# Substitutions in a minibinder against RsfS

The target is the ribosomal silencing factor RsfS from Bacillota.

Target sequence: MLLSPQAMVNIAVLAAEEKKSWDVTVLDIRKITVIADYFIICSGRSKTQVQAIAENILEKMEREGVTAQRREGFREGEWVLLDFGDVVVHIFQDAVRQFYNLERLWGDAPVVGVPVNI

Starting binder: SPEIDARARRSFAIVAHVAREIIRKAPPDHKAPAAFAVRLLIRLLKKLAKKVENPEELLKQIKEIEEAYRRKFL

Here is the predicted structure of the unmutated complex.
Amino acid sequence: MLLSPQAMVNIAVLAAEEKKSWDVTVLDIRKITVIADYFIICSGRSKTQVQAIAENILEKMEREGVTAQRREGFREGEWVLLDFGDVVVHIFQDAVRQFYNLERLWGDAPVVGVPVNI
Amino acid sequence: SPEIDARARRSFAIVAHVAREIIRKAPPDHKAPAAFAVRLLIRLLKKLAKKVENPEELLKQIKEIEEAYRRKFL
């Protein structure tokens, strides 16, 4: 059975928090576009932690029958992108996160029921 | 409606800025995730332009961003 986008967000957020990610931010982009429903943006403080966060998200999603359609940047561990279709997860080392500032995509978007840093 | 148009234009400006900044700033180590992120943002820009009544300038900006994407990542 396929998971709803909201269920995927909950799984990914909990998996990131389990590996001590911080500033986990969920952006609801459904009202801006129909391309994806949510972006999740989160931080790790090192390559090793970014990779651990990514691995845990992948593992928890696989347990629920969801396989990432794409994974990019894992070897470098500075910016990992996990594409689950309706949910796209960005895992950054914090300096790289501040450098790109993807959160500004959300300037006037509504707040979702999960923690959102907009 | 004027409200939908104004919101789409504001969103477009923000998304276009982010796309341009990723293209400009991405070092080789970020190439794969940056390229993928910019492709998603370009799709978003195209959807936003469809909500705008007079989109010609926005379509021109999308074309410019696509050209920059190709130069940077392809």

All structures and effects on binding here are computed, not measured, and reflect how a structure prediction model judges the interface.

## Variant 1: L41→N

The starting binder is the first reference, and its L41, in helix 2, rests against target L105. The computed verdict on L41→N is beneficial, so this variant becomes the reference.

N41 only grazes target W106, but helix 1 changes its contacts: binder I14 moves from target L105 to W106, binder V18 also reaches W106, and binder E21 meets L105. The smaller side chain may give helix 1 room to settle around the tryptophan.

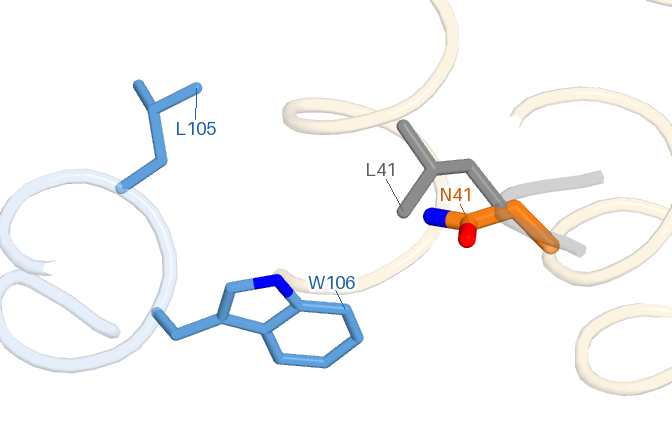
L41→N beside target L105 and W106, with the old side chain gray, the new one orange and target residues blue. Dashes in these pictures mark polar contacts in a single prediction; the text goes by what most predictions agree on, which may be fewer bonds.

## Variant 2: A13→S

Binder A13, in helix 1, has no steady contact with the target. The sequence containing A13→S is predicted to bind about as tightly as the reference, so alanine stays. Serine finds no lasting partner either, which probably explains why the added hydroxyl matters so little.

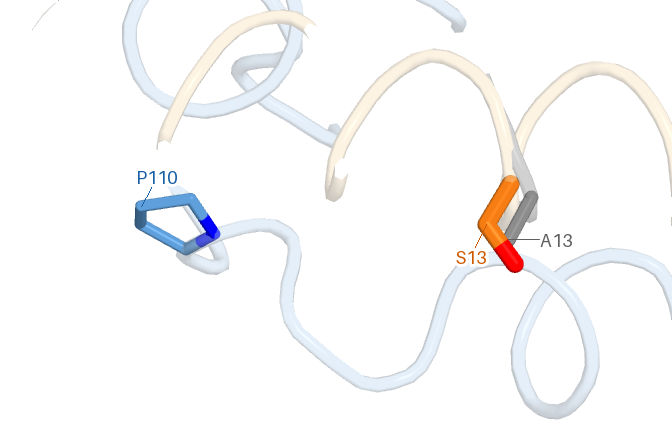
A13→S, shown with target P110.

## Variant 3: R43→W

Binder R43, in helix 2, lies against target I35. Introducing R43→W sharply decreases predicted affinity, and the substitution is dropped.

The model cannot place this variant reliably, so its contacts are unknown. Possibly a rigid indole cannot fit beside the target loop as the flexible arginine does.

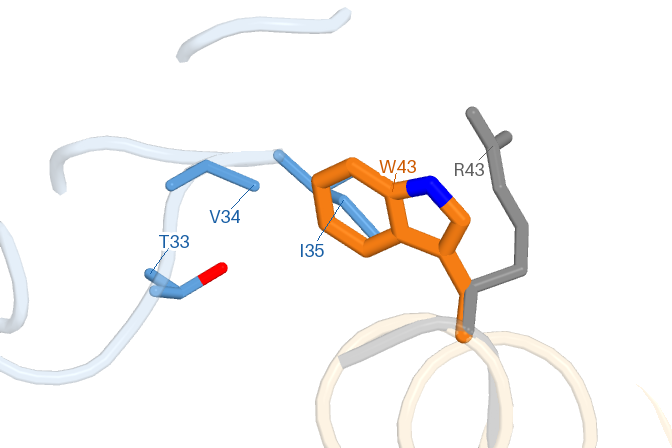
R43→W laid onto the reference pose, with target T33, V34 and I35.

## Variant 4: H30→R

H30, in the loop between the binder's helices, hydrogen-bonds to target E78 and Y100 and nestles against W79, V96 and Y100. Compared with the reference, the binder carrying H30→R shows a large loss of predicted affinity, so histidine stays.

No dependable binding mode emerges. Arginine could in principle pair with target E78, but it is probably too long to reproduce the compact ring's fit and hydrogen bonds.

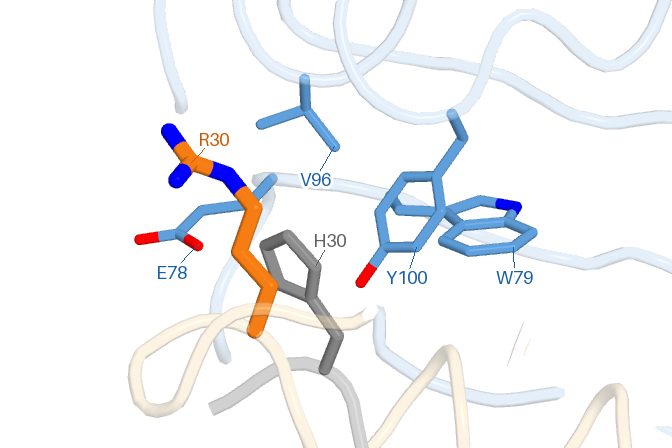
H30→R among target E78, W79, V96 and Y100.

## Variant 5: E21→D

Binder E21, in helix 1, leans on target L105. The model rates E21→D as strongly detrimental, and it is discarded.

The variant's placement is too uncertain to read contacts from. Since the charge is conserved, the likelier causes are aspartate's shorter reach and its weaker tendency to form helices.

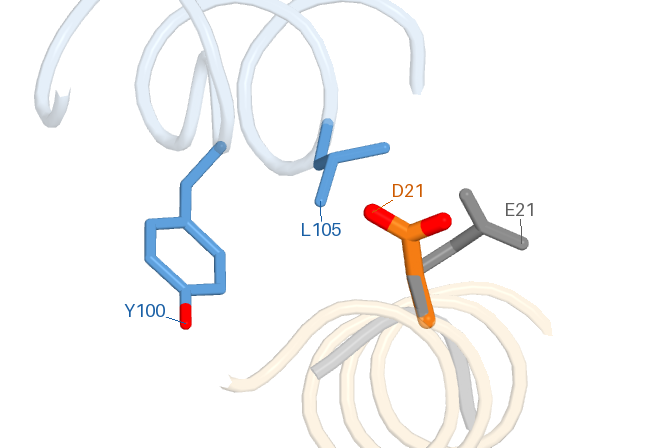
E21→D laid onto the reference pose, with target Y100 and L105.

## Variant 6: R7→F

Binder R7, early in helix 1, only brushes target K31. With R7→F, the sequence is expected to bind more loosely, so the reference is unchanged.

F7 sits against target K31, I32 and V34. Binder I14 also gains target I32, while binder L44 loses target T33. These contacts do not clearly explain the loss, but they show that added hydrophobic contact need not improve a design.

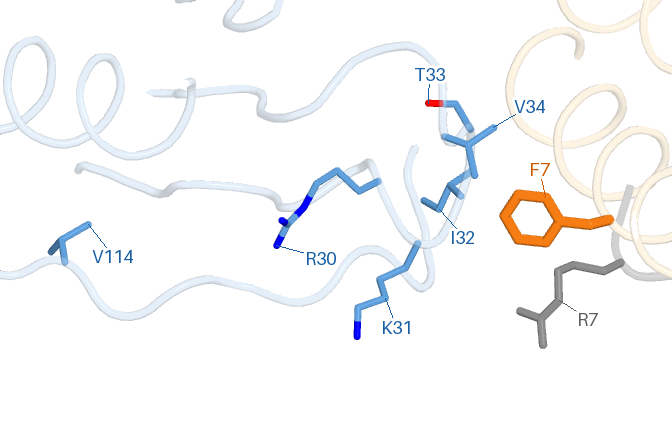
R7→F with the target stretch from R30 to V34, and V114.

## Variant 7: A26→M

A26, in the binder's loop, lies just within reach of target Y100. Putting A26→M into the binder lowers its modelled affinity, and alanine is retained.

Methionine makes no more of Y100 than alanine does, and binder D29 no longer sits near the like-charged target E78. Neither observation accounts for the drop, though the extra bulk may disturb the loop.

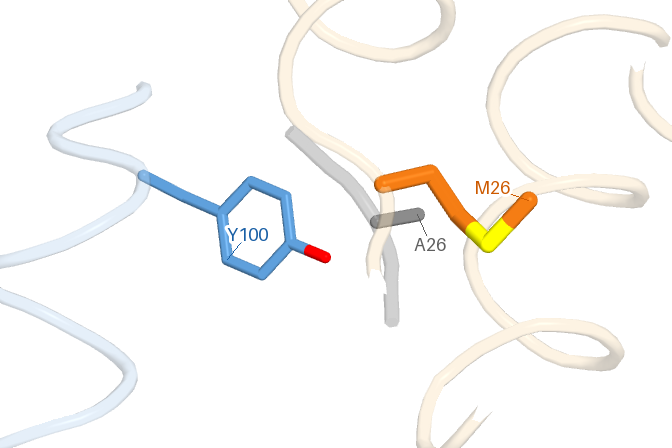
A26→M beside target Y100.

## Variant 8: F36→Y

Binder F36, in helix 2, lies across target strand residues R70, E72, L81 and D83. Against the reference, F36→Y shows a large gain in predicted affinity and is carried forward.

Y36 keeps those contacts and adds a hydrogen bond to target D83. Tyrosine probably suits this mixed patch because its ring covers the leucine while its hydroxyl gives the carboxylate a partner.

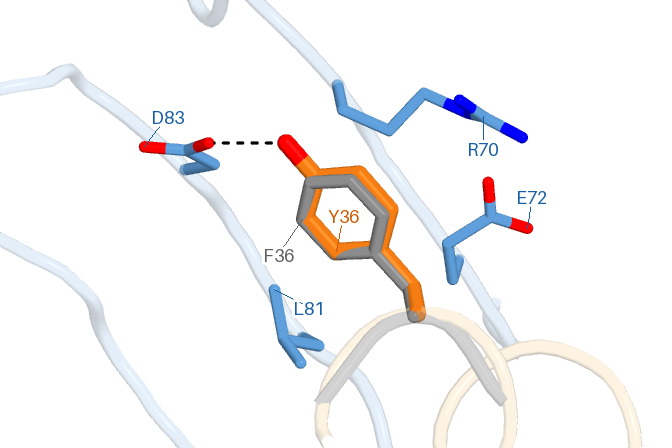
F36→Y with target R70, E72, L81 and D83.

## Variant 9: A34→L

Binder A34, near the start of helix 2, sits against target W79. The predicted verdict on A34→L is strongly detrimental, so alanine stays.

The model finds no convincing arrangement for the complex. Alanine likely lets the helix approach the tryptophan closely, leaving no room for leucine.

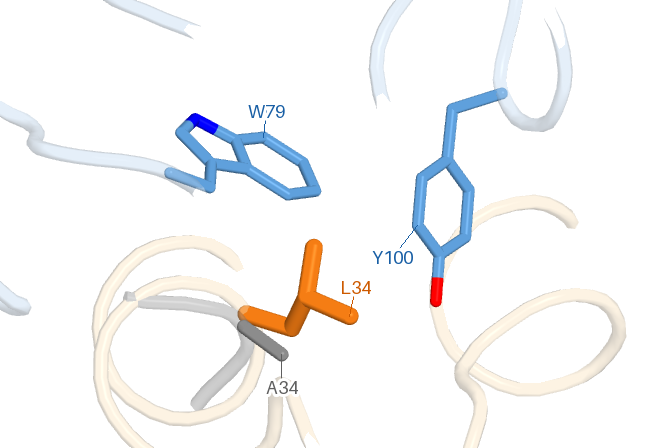
A34→L with target W79 and Y100.

## Variant 10: N41→Y

Binder N41, in helix 2, makes only glancing contact with target W106. The sequence containing N41→Y is predicted to bind more loosely, and asparagine remains.

Y41 presses against target F39 and W106. Binder S11 gains a hydrogen bond to the backbone of target I32, and binder K51 replaces K47 against target V34. Both leucine and tyrosine rank below asparagine, suggesting that bulk here hinders the overall fit.

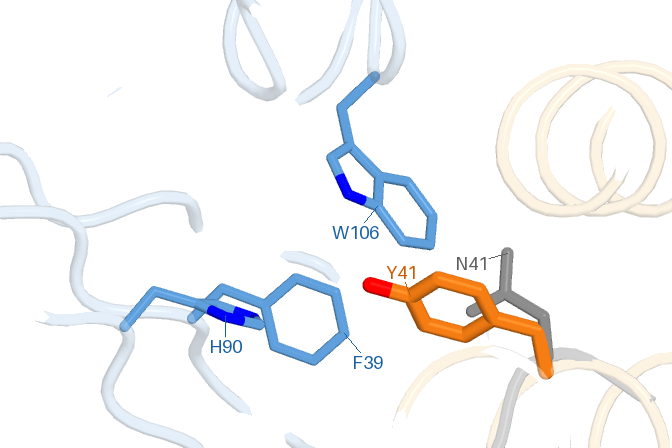
N41→Y with target F39, H90 and W106.

## Variant 11: H30→R

This loop substitution is now made in the reference containing Y36, where binder H30 hydrogen-bonds to target E78 and Y100 and also contacts W79 and V96. Introducing H30→R greatly decreases computed affinity and is again rejected.

R30 holds no steady target contact. A salt bridge appears between binder R10 and target D108, but it apparently cannot make up for the histidine's lost interactions.

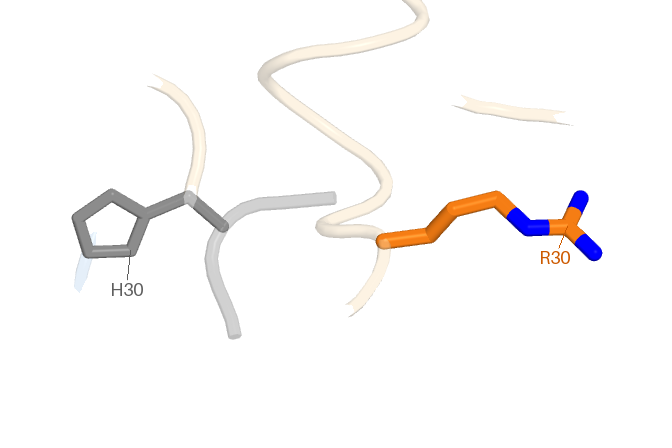
H30→R with the reference binder laid onto the new pose and no target residue close enough to draw.

## Variant 12: D29→Q

D29, in the binder's loop, holds its negative charge near target E78. Relative to the reference, D29→Q shows a gain in predicted affinity, making this variant the new reference.

Q29 only skims target E76 and E78. The benefit therefore probably comes from removing repulsion beside an acidic patch.

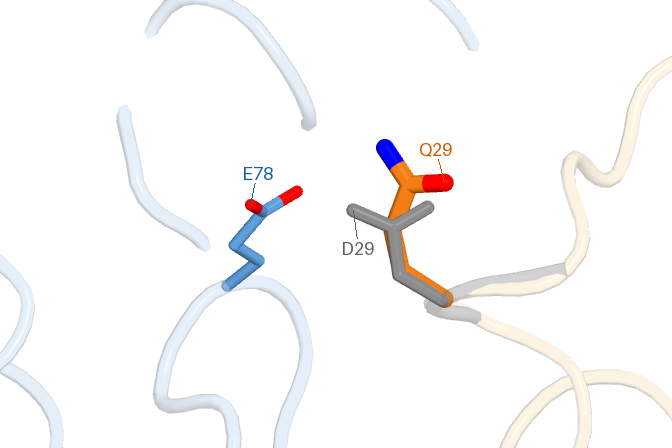
D29→Q beside target E78.

## Variant 13: L48→H

Binder L48, in helix 2, has marginal contact with target I32. The model judges L48→H inconsequential, and it is not kept. H48 rests against target T33, perhaps just exchanging one minor peripheral contact for another.

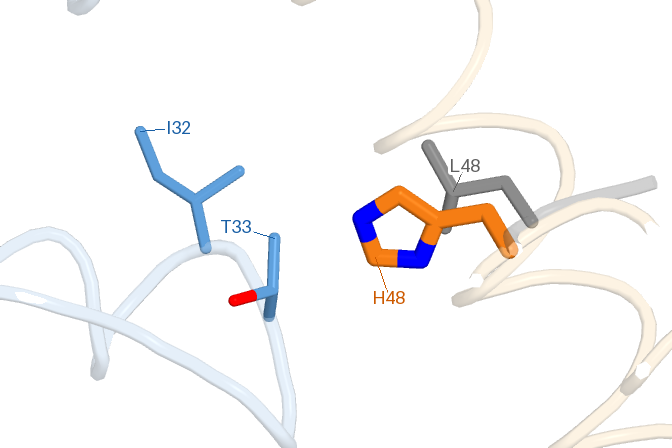
L48→H with target I32 and T33.

## Variant 14: A32→S

Binder A32, early in helix 2, touches target E72. The sequence with A32→S is expected to bind with essentially unchanged tightness, so the reference stands.

S32 meets E72 more lightly. Binder K25 gains a hydrogen bond to the backbone of target Y100, while binder I22 loses target W79 and binder H30 loses its contact and hydrogen bond with target E78. These shifts may offset one another.

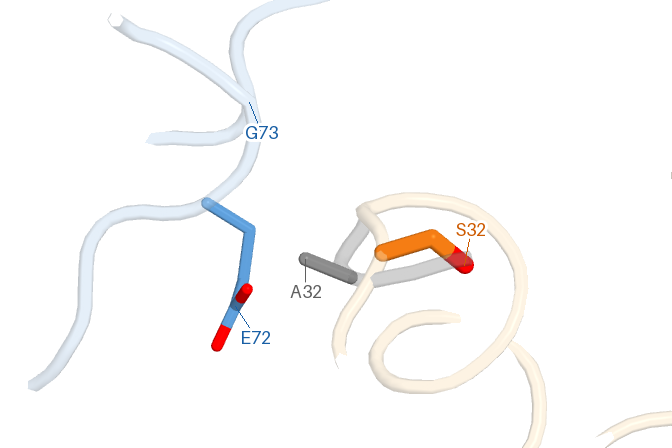
A32→S with target E72 and G73.

## Variant 15: I22→W

Binder I22, in helix 1, fits against target W79 and L102. Introducing I22→W reduces predicted affinity, so isoleucine stays.

W22 keeps both partners and adds target Y100, so the contacts alone do not explain the result. The large ring may crowd an already aromatic site.

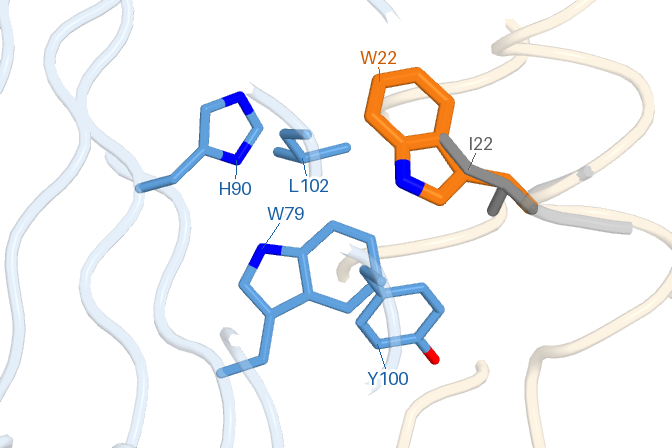
I22→W among target W79, H90, Y100 and L102.

## Variant 16: K25→G

Binder K25, at the end of helix 1, lies along target F99 and Y100 and hydrogen-bonds to the F99 backbone. Compared with the reference, K25→G shows a loss of modelled affinity and is set aside.

Glycine loses the hydrogen bond and scarcely reaches either residue. That is the likely cause, and its flexibility may also loosen the helix end.

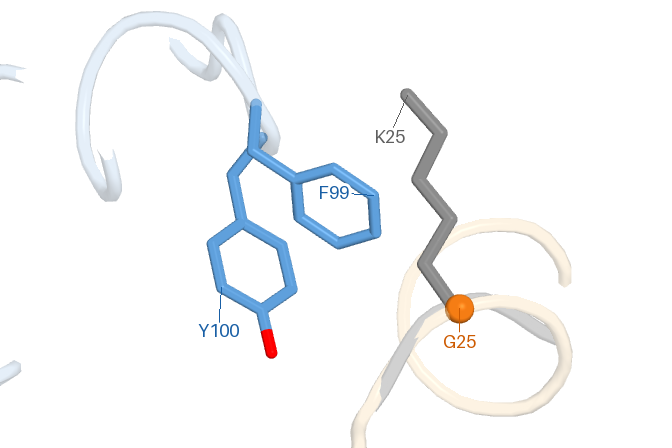
K25→G with target F99 and Y100.

## Variant 17: L44→A

Binder L44, in helix 2, contacts target T33. The computed verdict on L44→A is beneficial, and it joins the reference.

Binder A44 and L40 now both meet target I35, while binder K47 loses I35 and binder I22 loses target L102. The smaller side chain plausibly lets helix 2 sit more comfortably against the target loop.

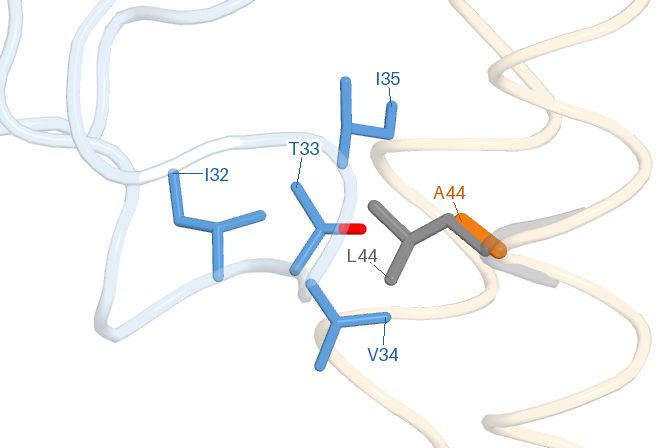
L44→A with target I32, T33, V34 and I35.

## Variant 18: A32→H

Binder A32, in helix 2, still rests on target E72. Introducing A32→H leaves predicted affinity about the same, and alanine is retained.

H32 keeps the E72 contact, while binder K25 loses target Y100. With serine and histidine both tolerated, this position probably lies at a forgiving edge of the interface.

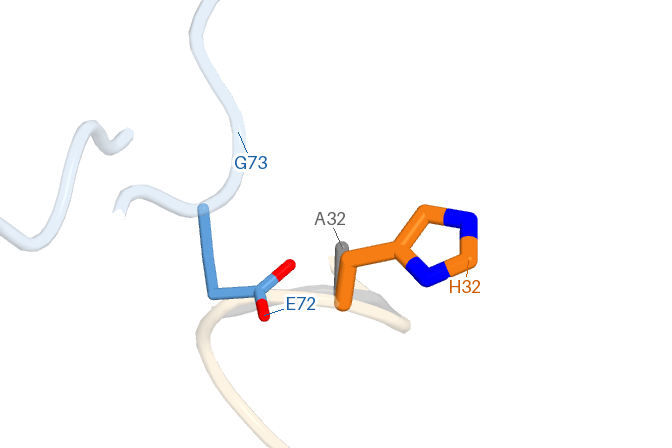
A32→H with target E72 and G73.

## D29→Q + F36→Y + L41→N + L44→A

The best design overall is variant 17, which carries these four substitutions and is predicted to bind far better than the starting binder.

Final sequence: SPEIDARARRSFAIVAHVAREIIRKAPPQHKAPAAYAVRLNIRALKKLAKKVENPEELLKQIKEIEEAYRRKFL

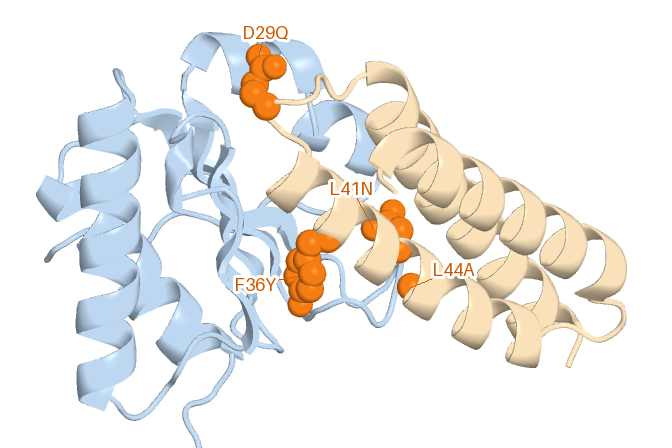
The final complex, with the target pale blue, the binder pale orange and the side chains that differ from the start as orange spheres.

## What RsfS wants from a binder

The predictions favor a close fit around target W79 and Y100. In the binder, that means a compact, hydrogen-bonding histidine at 30, alanine at 34 flanked by P33 and A37, and a medium-sized aliphatic residue at 22. A long lysine at 25 reaches target F99 and its backbone. On the target's strands, binder position 36 does better with a tyrosine that can hydrogen-bond to target D83, and position 29 does better uncharged beside target E78.

Target L105 and W106 are covered by binder I14, V15, V18 and E21, and the model strongly prefers glutamate to aspartate at 21. In helix 2 it favors modest side chains, with asparagine at 41 beside target W106 and alanine at 44 beside target I35.

The predictions argue against the bulky hydrophobic replacements tried at binder positions 7, 22, 26, 34, 41 and 43, even where they add contacts, and against arginine at 30 or glycine at 25. Positions 13, 32 and 48 tolerate the substitutions tried but gain nothing from them.